# Reading a minibinder interface on a DUF1508 protein

The starting design is a helical minibinder of 92 residues, modelled against the strands and loops of a DUF1508 domain-containing protein from Bacillales.

Target sequence: MLELVKDIYSPSKAYKVEINKRSRDGLLEIDAYFWDSKWETWLQTSTGFSLTDNIDRAMAIAKEKLRVCSGEIIE

Starting binder sequence: NNKGLNISPREFRFLLKVSAEREIAELGIEDYEEAARAVYRVVKRLYHKYYGPGEDEEDIRILFRHIFLEIMRAKGVAREEIEALIEKVLNQ

Computed backbone of the complex, before any changes:
């Protein structure tokens, strides 16, 4: 089971990163997505997913993934 | 919708998901690799039905990845296992 802990969007709203906690081991999955207008849904970026057990570290990873995939300024 | 099988992207994605889940259930598929291959077959079959047999392989791969990830995450399967299964199906 996954629980959404936090999501953050790029300024343009064309990209987002989700942090989800998985119930089986409590690890946090960090996934970056882009909005695809053809299929009208969020699709995974090529940056892959990341795992961590610490929420502060997860936020740092999420921001970096968002910077990389969007090329936008993320604070 | 009967004359060109007019379907929106959202309707099509929903159809893919329920059709894939139904096929897995009806065939009694419990092995995840077998499930991944079933999802791929359903996506390809329905894509050809609605968009024609001159398939766009890239579209089929994108939709397979999206639908299979959604199905398996709902089952609680670890993300690293899902990615390995996707790679296995798409690189065969």
């Amino acid at each position: 089971m996954l629980e959404l802990v936090k999501d953050i969007y790029s300024p343009s709203k064309a990209y987002k990163v989700e942090i989800n906690k998985r119930s089986r081991d409590g690890l946090l999955e960090i996934d970056a997505y882009f909005w695809d207008s053809k299929w009208e849904t969020w699709l995974q970026t090529s940056t892959g997913f990341s795992l961590t057990d610490n929420i502060d570290r997860a936020m740092a990873i999420a921001k970096e993934k968002l910077r990389v995939c969007s090329g936008e300024i993320i604070e | 919708n009967n004359k060109g099988l007019n379907i929106s992207p959202r309707e099509f994605r929903f159809l893919l998901k329920v059709s894939a889940e139904r096929e897995i259930a009806e065939l009694g598929i419990e092995d995840y690799e077998e499930a991944a291959r079933a999802v791929y077959r359903v996506v390809k079959r329905l894509y050809h039905k609605y968009y024609g047999p001159g398939e766009d392989e890239e579209d089929i791969r994108i939709l397979f990845r999206h639908i299979f990830l959604e199905i398996m995450r709902a089952k609680g399967v670890a993300r690293e296992e899902i990615e390995a299964l996707i790679e296995k199906v798409l690189n065969q």

Binder helices 1, 2 and 3 gather around W39, a tryptophan in a target loop. Helix 3 continues across the target's strands to acidic E29 and D31, where helix 4 joins it and lies against target F49. All structures and binding outcomes here are computational estimates, and none has been measured.

Mutations are always in the binder. Each variant is made from the baseline, the highest-ranking design up to that point, and compared with it.

## The tryptophan loop and the acidic patch

Problem: Binder L63, in helix 3, rests against target W39. What does L63F do?

Solution: The variant ranks far lower, and no reliable bound arrangement emerges. Phenylalanine is also hydrophobic, but its rigid ring may be too bulky for the space beside the tryptophan.

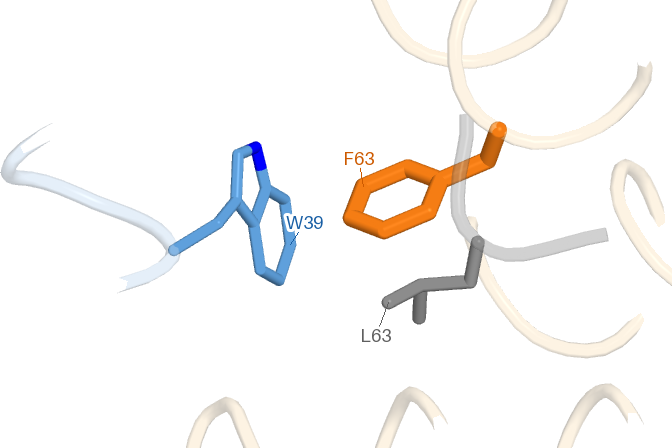
L63F beside target W39, with the old side chain in gray, the new one in orange and target residues in blue. Dashes in these pictures mark polar contacts in a single prediction; the text counts only contacts that most of the models share.

Problem: Binder R73, in helix 3, forms salt bridges with target E29 and D31, hydrogen-bonds to Y33 and touches L2. Binder R79, in helix 4, pairs with target D31 and contacts E29 and F49. How does R73V with R79Q fare?

Solution: The calculation strongly disfavors it and cannot place the binder with confidence. Removing both positive charges probably leaves the acidic patch without partners, though the separate costs are unknown.

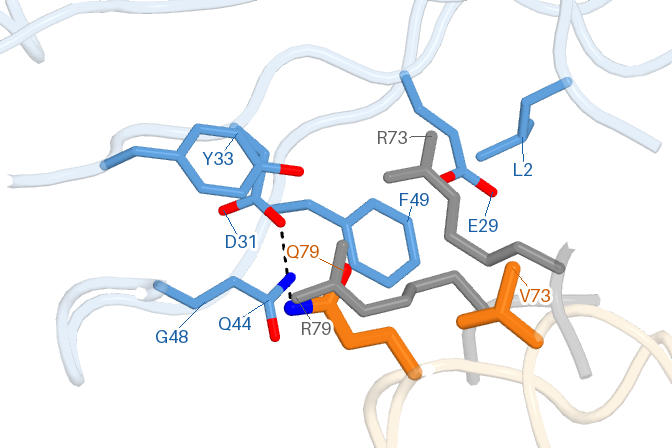
R73V and R79Q near target E29, D31, Y33 and F49.

Problem: Binder D59, in helix 3, makes a salt bridge with target K38 and touches W39. How does the longer acid of D59E compare?

Solution: It ranks lower. E59 keeps the bridge and adds a hydrogen bond to target W39, but binder P9, H66 and R73 lose contact with target E40, T41 and L2, respectively. The extra length may nudge the whole binder out of position.

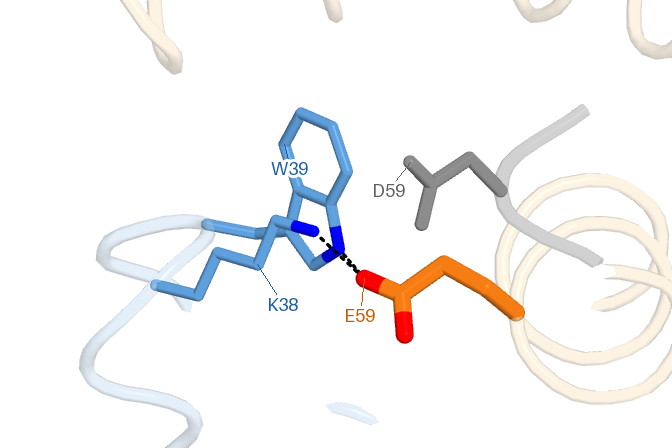
D59E with target K38 and W39.

Problem: In helix 3, binder L63 meets target W39, while R65 only grazes target Q44. What follows from L63I with R65A?

Solution: The pair is disfavored. I63 still meets the tryptophan, and A65 has no lasting contact. Binder Y47 and R79 gain polar interactions, but Y51 leaves target W39 and H66 leaves target T41. Isoleucine's branching near the backbone may disturb the fit, although the alanine could also contribute.

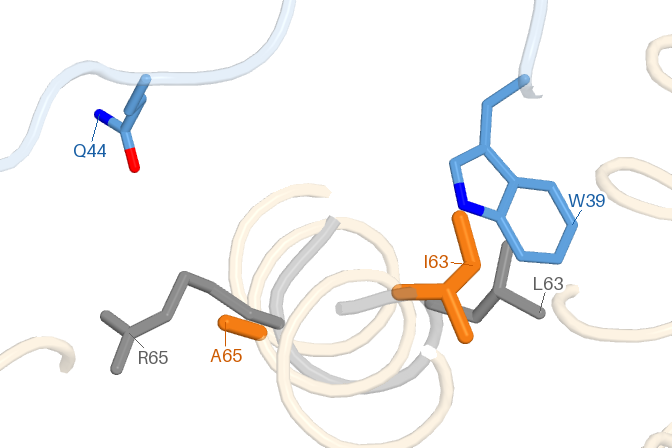
L63I and R65A with target W39 and Q44.

Problem: Binder Y47, in helix 2, lies against target W39. Does removing its hydroxyl through Y47F matter?

Solution: The ranking is essentially unchanged, so the baseline stays. F47 keeps the contact, suggesting that the ring does the useful work.

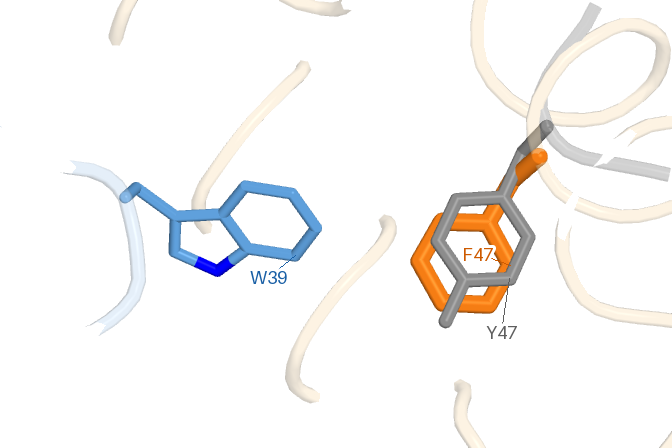
Y47F next to target W39.

Problem: In helix 1, binder P9 touches target W39 and E40. Binder R13 hydrogen-bonds to the backbone of both and leans on target T41. What happens with P9Y and R13W?

Solution: This variant falls far below the baseline, with no dependable model of the complex. The two large rings may crowd the target loop, but neither can be blamed individually.

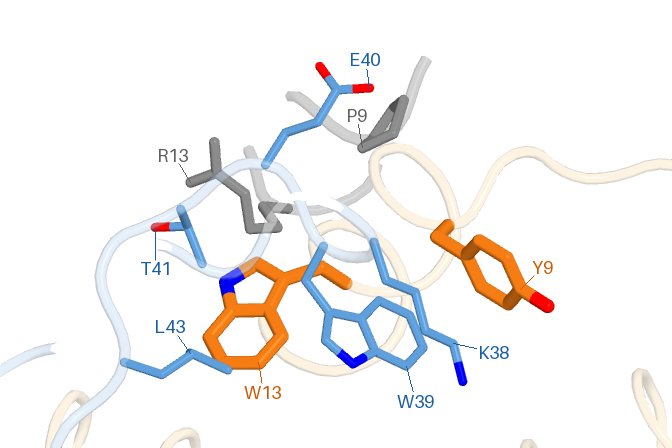
P9Y and R13W around target W39, E40 and T41.

## Helix 4 and helix 1

Problem: Binder R79 pairs with target D31. Its neighbor E80 pairs with target R22, touches F49 and sits near the like charge of E29. How do R79N and E80M rank together?

Solution: They rank lower. N79 hydrogen-bonds to target D31 and Y33 and makes a backbone hydrogen bond with E29, while M80 retains only the F49 contact. These neutral interactions apparently cannot replace the lost salt bridges.

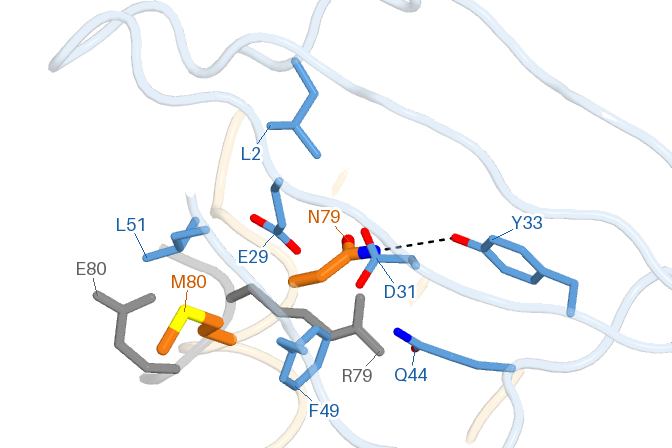
R79N and E80M near target E29, D31, Y33 and F49.

Problem: Binder F12, in helix 1, sits against target W39. What is the effect of adding a hydroxyl with F12Y?

Solution: The calculation disfavors it, and the binder's placement becomes uncertain. The hydroxyl may lack room or a hydrogen-bond partner here, though no reliable contacts are available to check this.

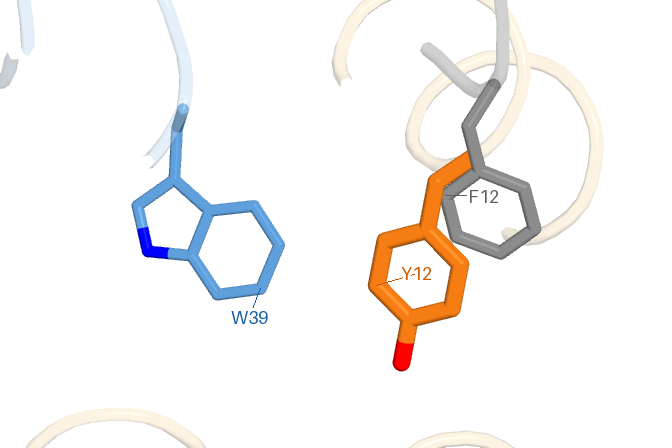
F12Y beside target W39.

Problem: Binder R13 reaches the backbone of target W39 and E40 and also touches T41. Where does R13L rank?

Solution: It comes out about level and is not kept. L13 touches only target T41. Elsewhere, binder R79 gains a salt bridge with target E29, and H66 loses its hold on T41. The arginine's hydrogen bonds therefore seem dispensable.

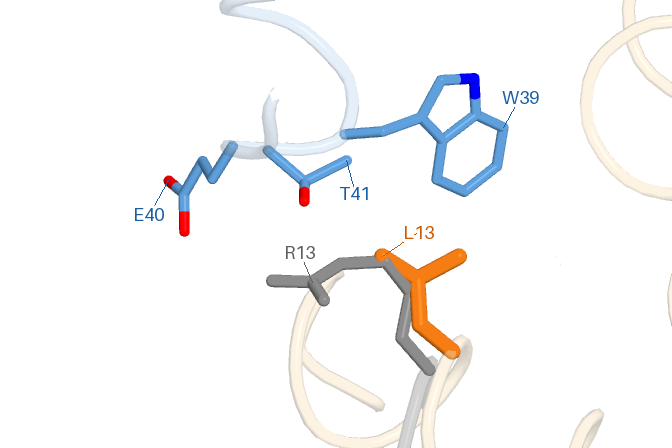
R13L with target W39, E40 and T41.

Problem: Binder R79 and E80 pair with target D31 and R22, respectively. What comes of R79L with E80R?

Solution: The variant is heavily disfavored and yields no convincing complex. A likely reason is that leucine cannot pair with the acid, while R80 brings a positive charge toward target R22.

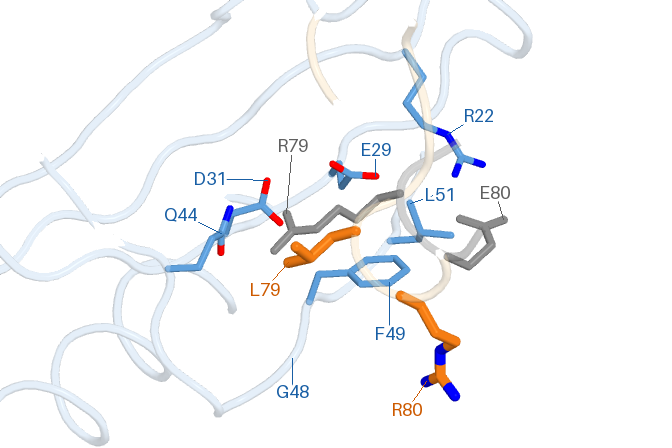
R79L and E80R near target R22, E29, D31 and F49.

Problem: Binder R13 hydrogen-bonds to the tryptophan loop, and L69, in helix 3, contacts target Q44. How does R13N with L69Y compare?

Solution: It ranks below the baseline. N13 keeps only the hydrogen bond to the backbone of target W39, while Y69 retains Q44 and adds hydrogen bonds to target D31 and Y33. Binder H66 gains a hydrogen bond to target T41, and E83 loses target F49. These contacts do not clearly explain the decline.

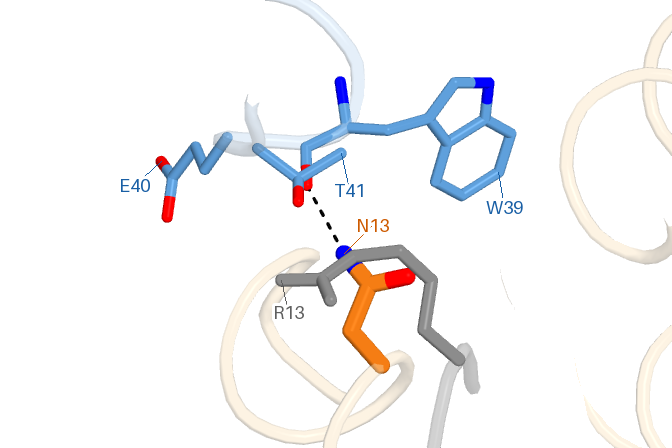
R13N near target W39, E40 and T41.

Problem: Binder R13 meets target W39, E40 and T41, while E80 meets target R22 and F49. What do R13W and E80L do together?

Solution: The ranking drops sharply, and the binding geometry is unresolved. Both variants containing R13W fare this way, which casts suspicion on its bulk. It never appears alone, however, and here the salt bridge to target R22 is also removed.

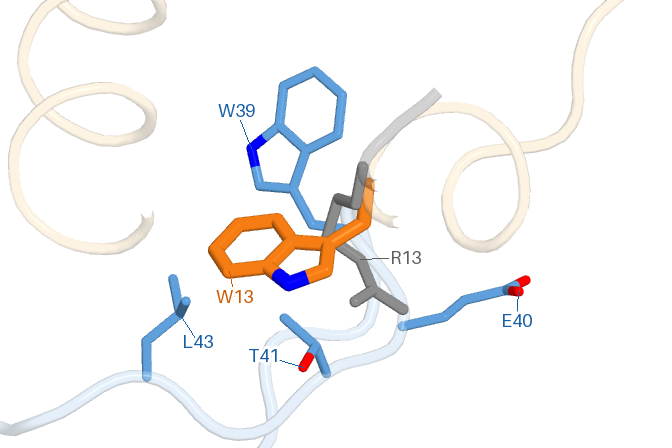
R13W near target W39, E40, T41 and L43.

## The loop before helix 4 and the neighboring helices

Problem: Binder A78, in the loop between helices 3 and 4, just brushes target R22 and R24. What does A78P change?

Solution: The variant ranks higher and becomes the baseline. P78 settles against target R24. Proline offers more nonpolar surface and restricts the backbone, which may steady the loop beside the target.

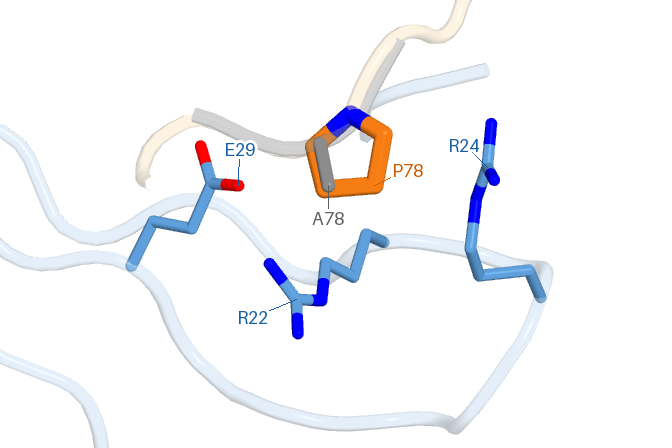
A78P with target R22, R24 and E29.

Problem: In this baseline, binder R73 pairs with target E29, hydrogen-bonds to Y33 and touches L2. How is R73D received?

Solution: It is strongly disfavored, leaving no trustworthy placement. This single mutation isolates the importance of position 73. The short aspartate probably both loses the arginine's reach and repels target E29 and D31.

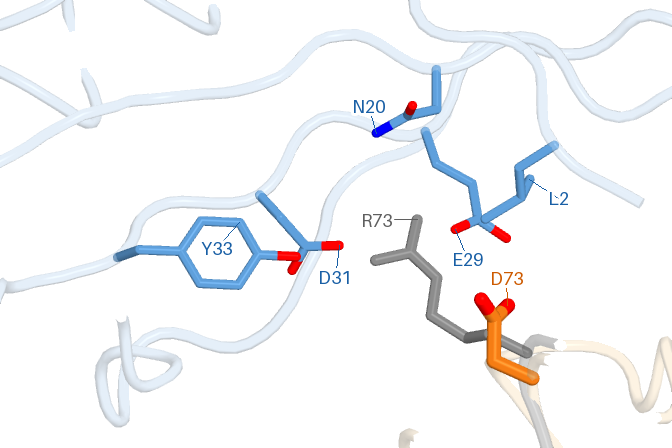
R73D near target L2, E29, D31 and Y33.

Problem: In helix 3, binder I62 contacts target L43, and R65 has no persistent partner. What results from I62K with R65N?

Solution: The calculation favors the pair, and both mutations join the baseline. K62 keeps target L43, adds F34 and forms a salt bridge with D36, while N65 touches target Q44. Binder D59 gains a hydrogen bond to target W39 and R73 regains D31, though H66 loses T41. Lysine plausibly suits this spot because its carbon chain covers hydrophobic surface while its tip reaches an acid, but the credit cannot be divided.

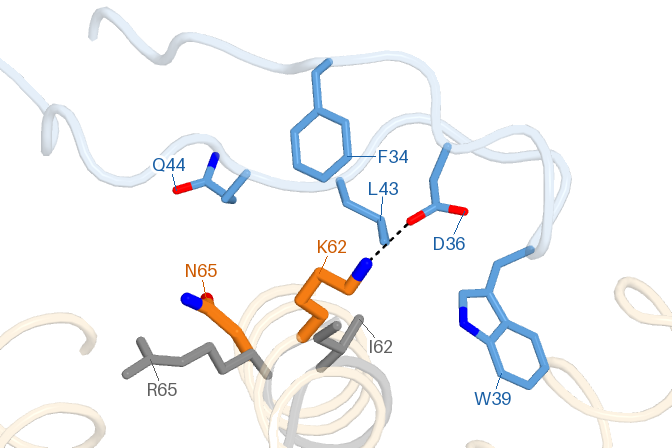
I62K and R65N with target F34, D36, L43 and Q44.

Problem: Binder R13 hydrogen-bonds to the tryptophan loop, and P78 rests on target R24. Where do R13T and P78D leave the design?

Solution: It ranks lower. D78 forms salt bridges with target R22 and R24, but T13 has no stable target contact, and binder D59 loses its hydrogen bond to target W39. Exposed salt bridges may be worth too little to offset losses at the tryptophan loop, or removing the proline may itself be costly.

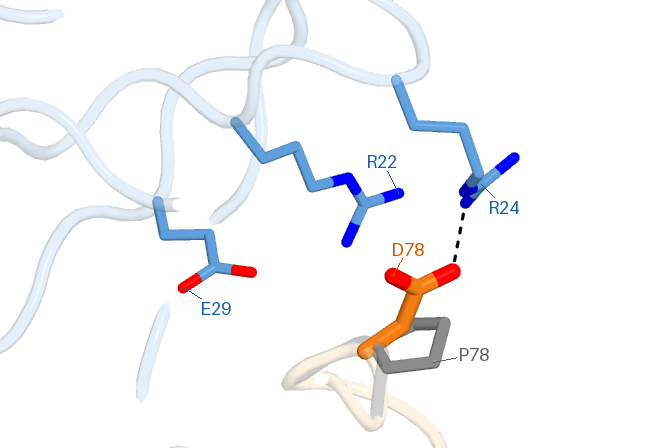
P78D near target R22, R24 and E29.

Problem: Binder Y51, in helix 2, touches target W39, and R73 pairs with target E29 and D31. How does Y51V with R73Y fare?

Solution: This combination is disfavored. V51 still reaches the tryptophan. Y73 keeps target L2 and hydrogen-bonds to E29, but the salt bridges and the bond to target Y33 disappear. Losing the charge is a plausible cause, consistent with the other mutations at 73, although the smaller valine may contribute.

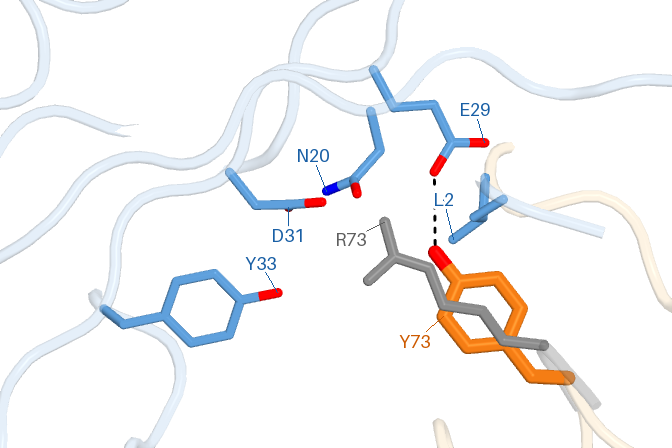
R73Y near target L2, E29, D31 and Y33.

Problem: Binder R13 contacts target W39, E40 and T41, while P78 contacts target R24. What is the outcome of R13M with P78F?

Solution: The variant ranks higher, and both mutations are carried forward. M13 trades the backbone hydrogen bonds for nonpolar contact with target W39. F78 spreads across target R22, R24 and D25, and binder H66 recovers target T41. Flexible methionine may fit the tryptophan well, and an aromatic face suits arginine side chains, so either or both could explain the gain.

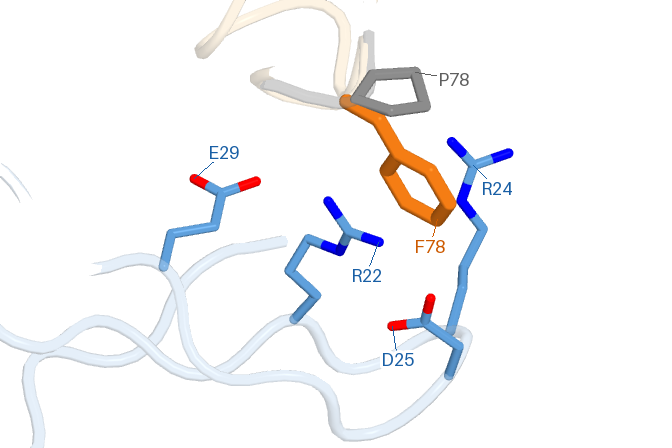
P78F with target R22, R24, D25 and E29.

Problem: Binder A38, in helix 2, makes no regular contact with the target. Does A38V alter the ranking?

Solution: There is no appreciable change, and the baseline is retained. V38 also stays clear of the target, which probably explains the tie, although binder R79 gains some contact with target D31.

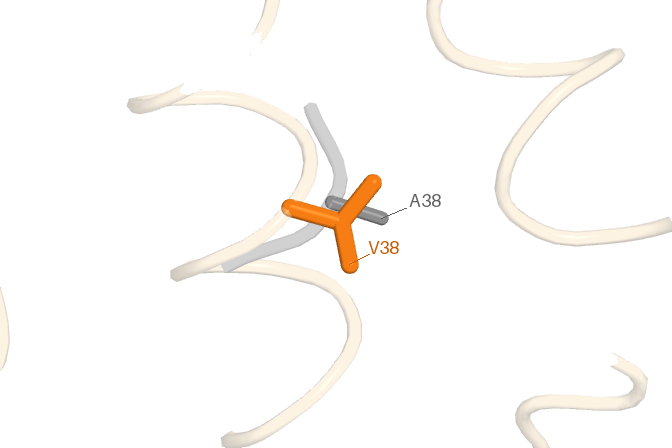
A38V, with no target residue close enough to be drawn.

## The whole interface

The best design overall carries R13M, I62K, R65N and A78F, the last reached by way of proline. It ranks far higher than the start, and its interface is predicted with confidence.

Final binder sequence: NNKGLNISPREFMFLLKVSAEREIAELGIEDYEEAARAVYRVVKRLYHKYYGPGEDEEDIRKLFNHIFLEIMRAKGVFREEIEALIEKVLNQ

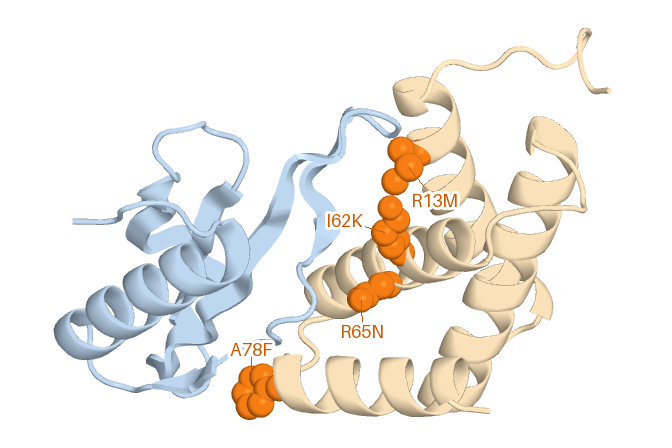
The final complex, with the target in pale blue, the binder in pale orange and side chains that differ from the start as orange spheres.

The predictions favor a close, largely nonpolar enclosure for target W39, built from binder P9, F12, M13, Y47, Y51 and L63. Position 47 accepts either tyrosine or phenylalanine, and position 13 accommodates arginine, leucine or methionine. Short, acidic D59 suits neighboring target K38.

Across the strands, the calculation favors matched charges: binder R73 and R79 for target E29 and D31, E80 for target R22, and K62 for target D36. Binder H66, L69 and E83 add contact with the surrounding surface. At binder position 78, the favored variants place a nonpolar ring against target R24.

The changes to avoid, according to these predictions, are added bulk at binder positions 12, 59 and 63, probably tryptophan at 13, and loss or reversal of charge at 73, 79 and 80. Extra hydrogen bonds or salt bridges do not by themselves raise predicted affinity, so each should be weighed against what the rest of the interface gives up.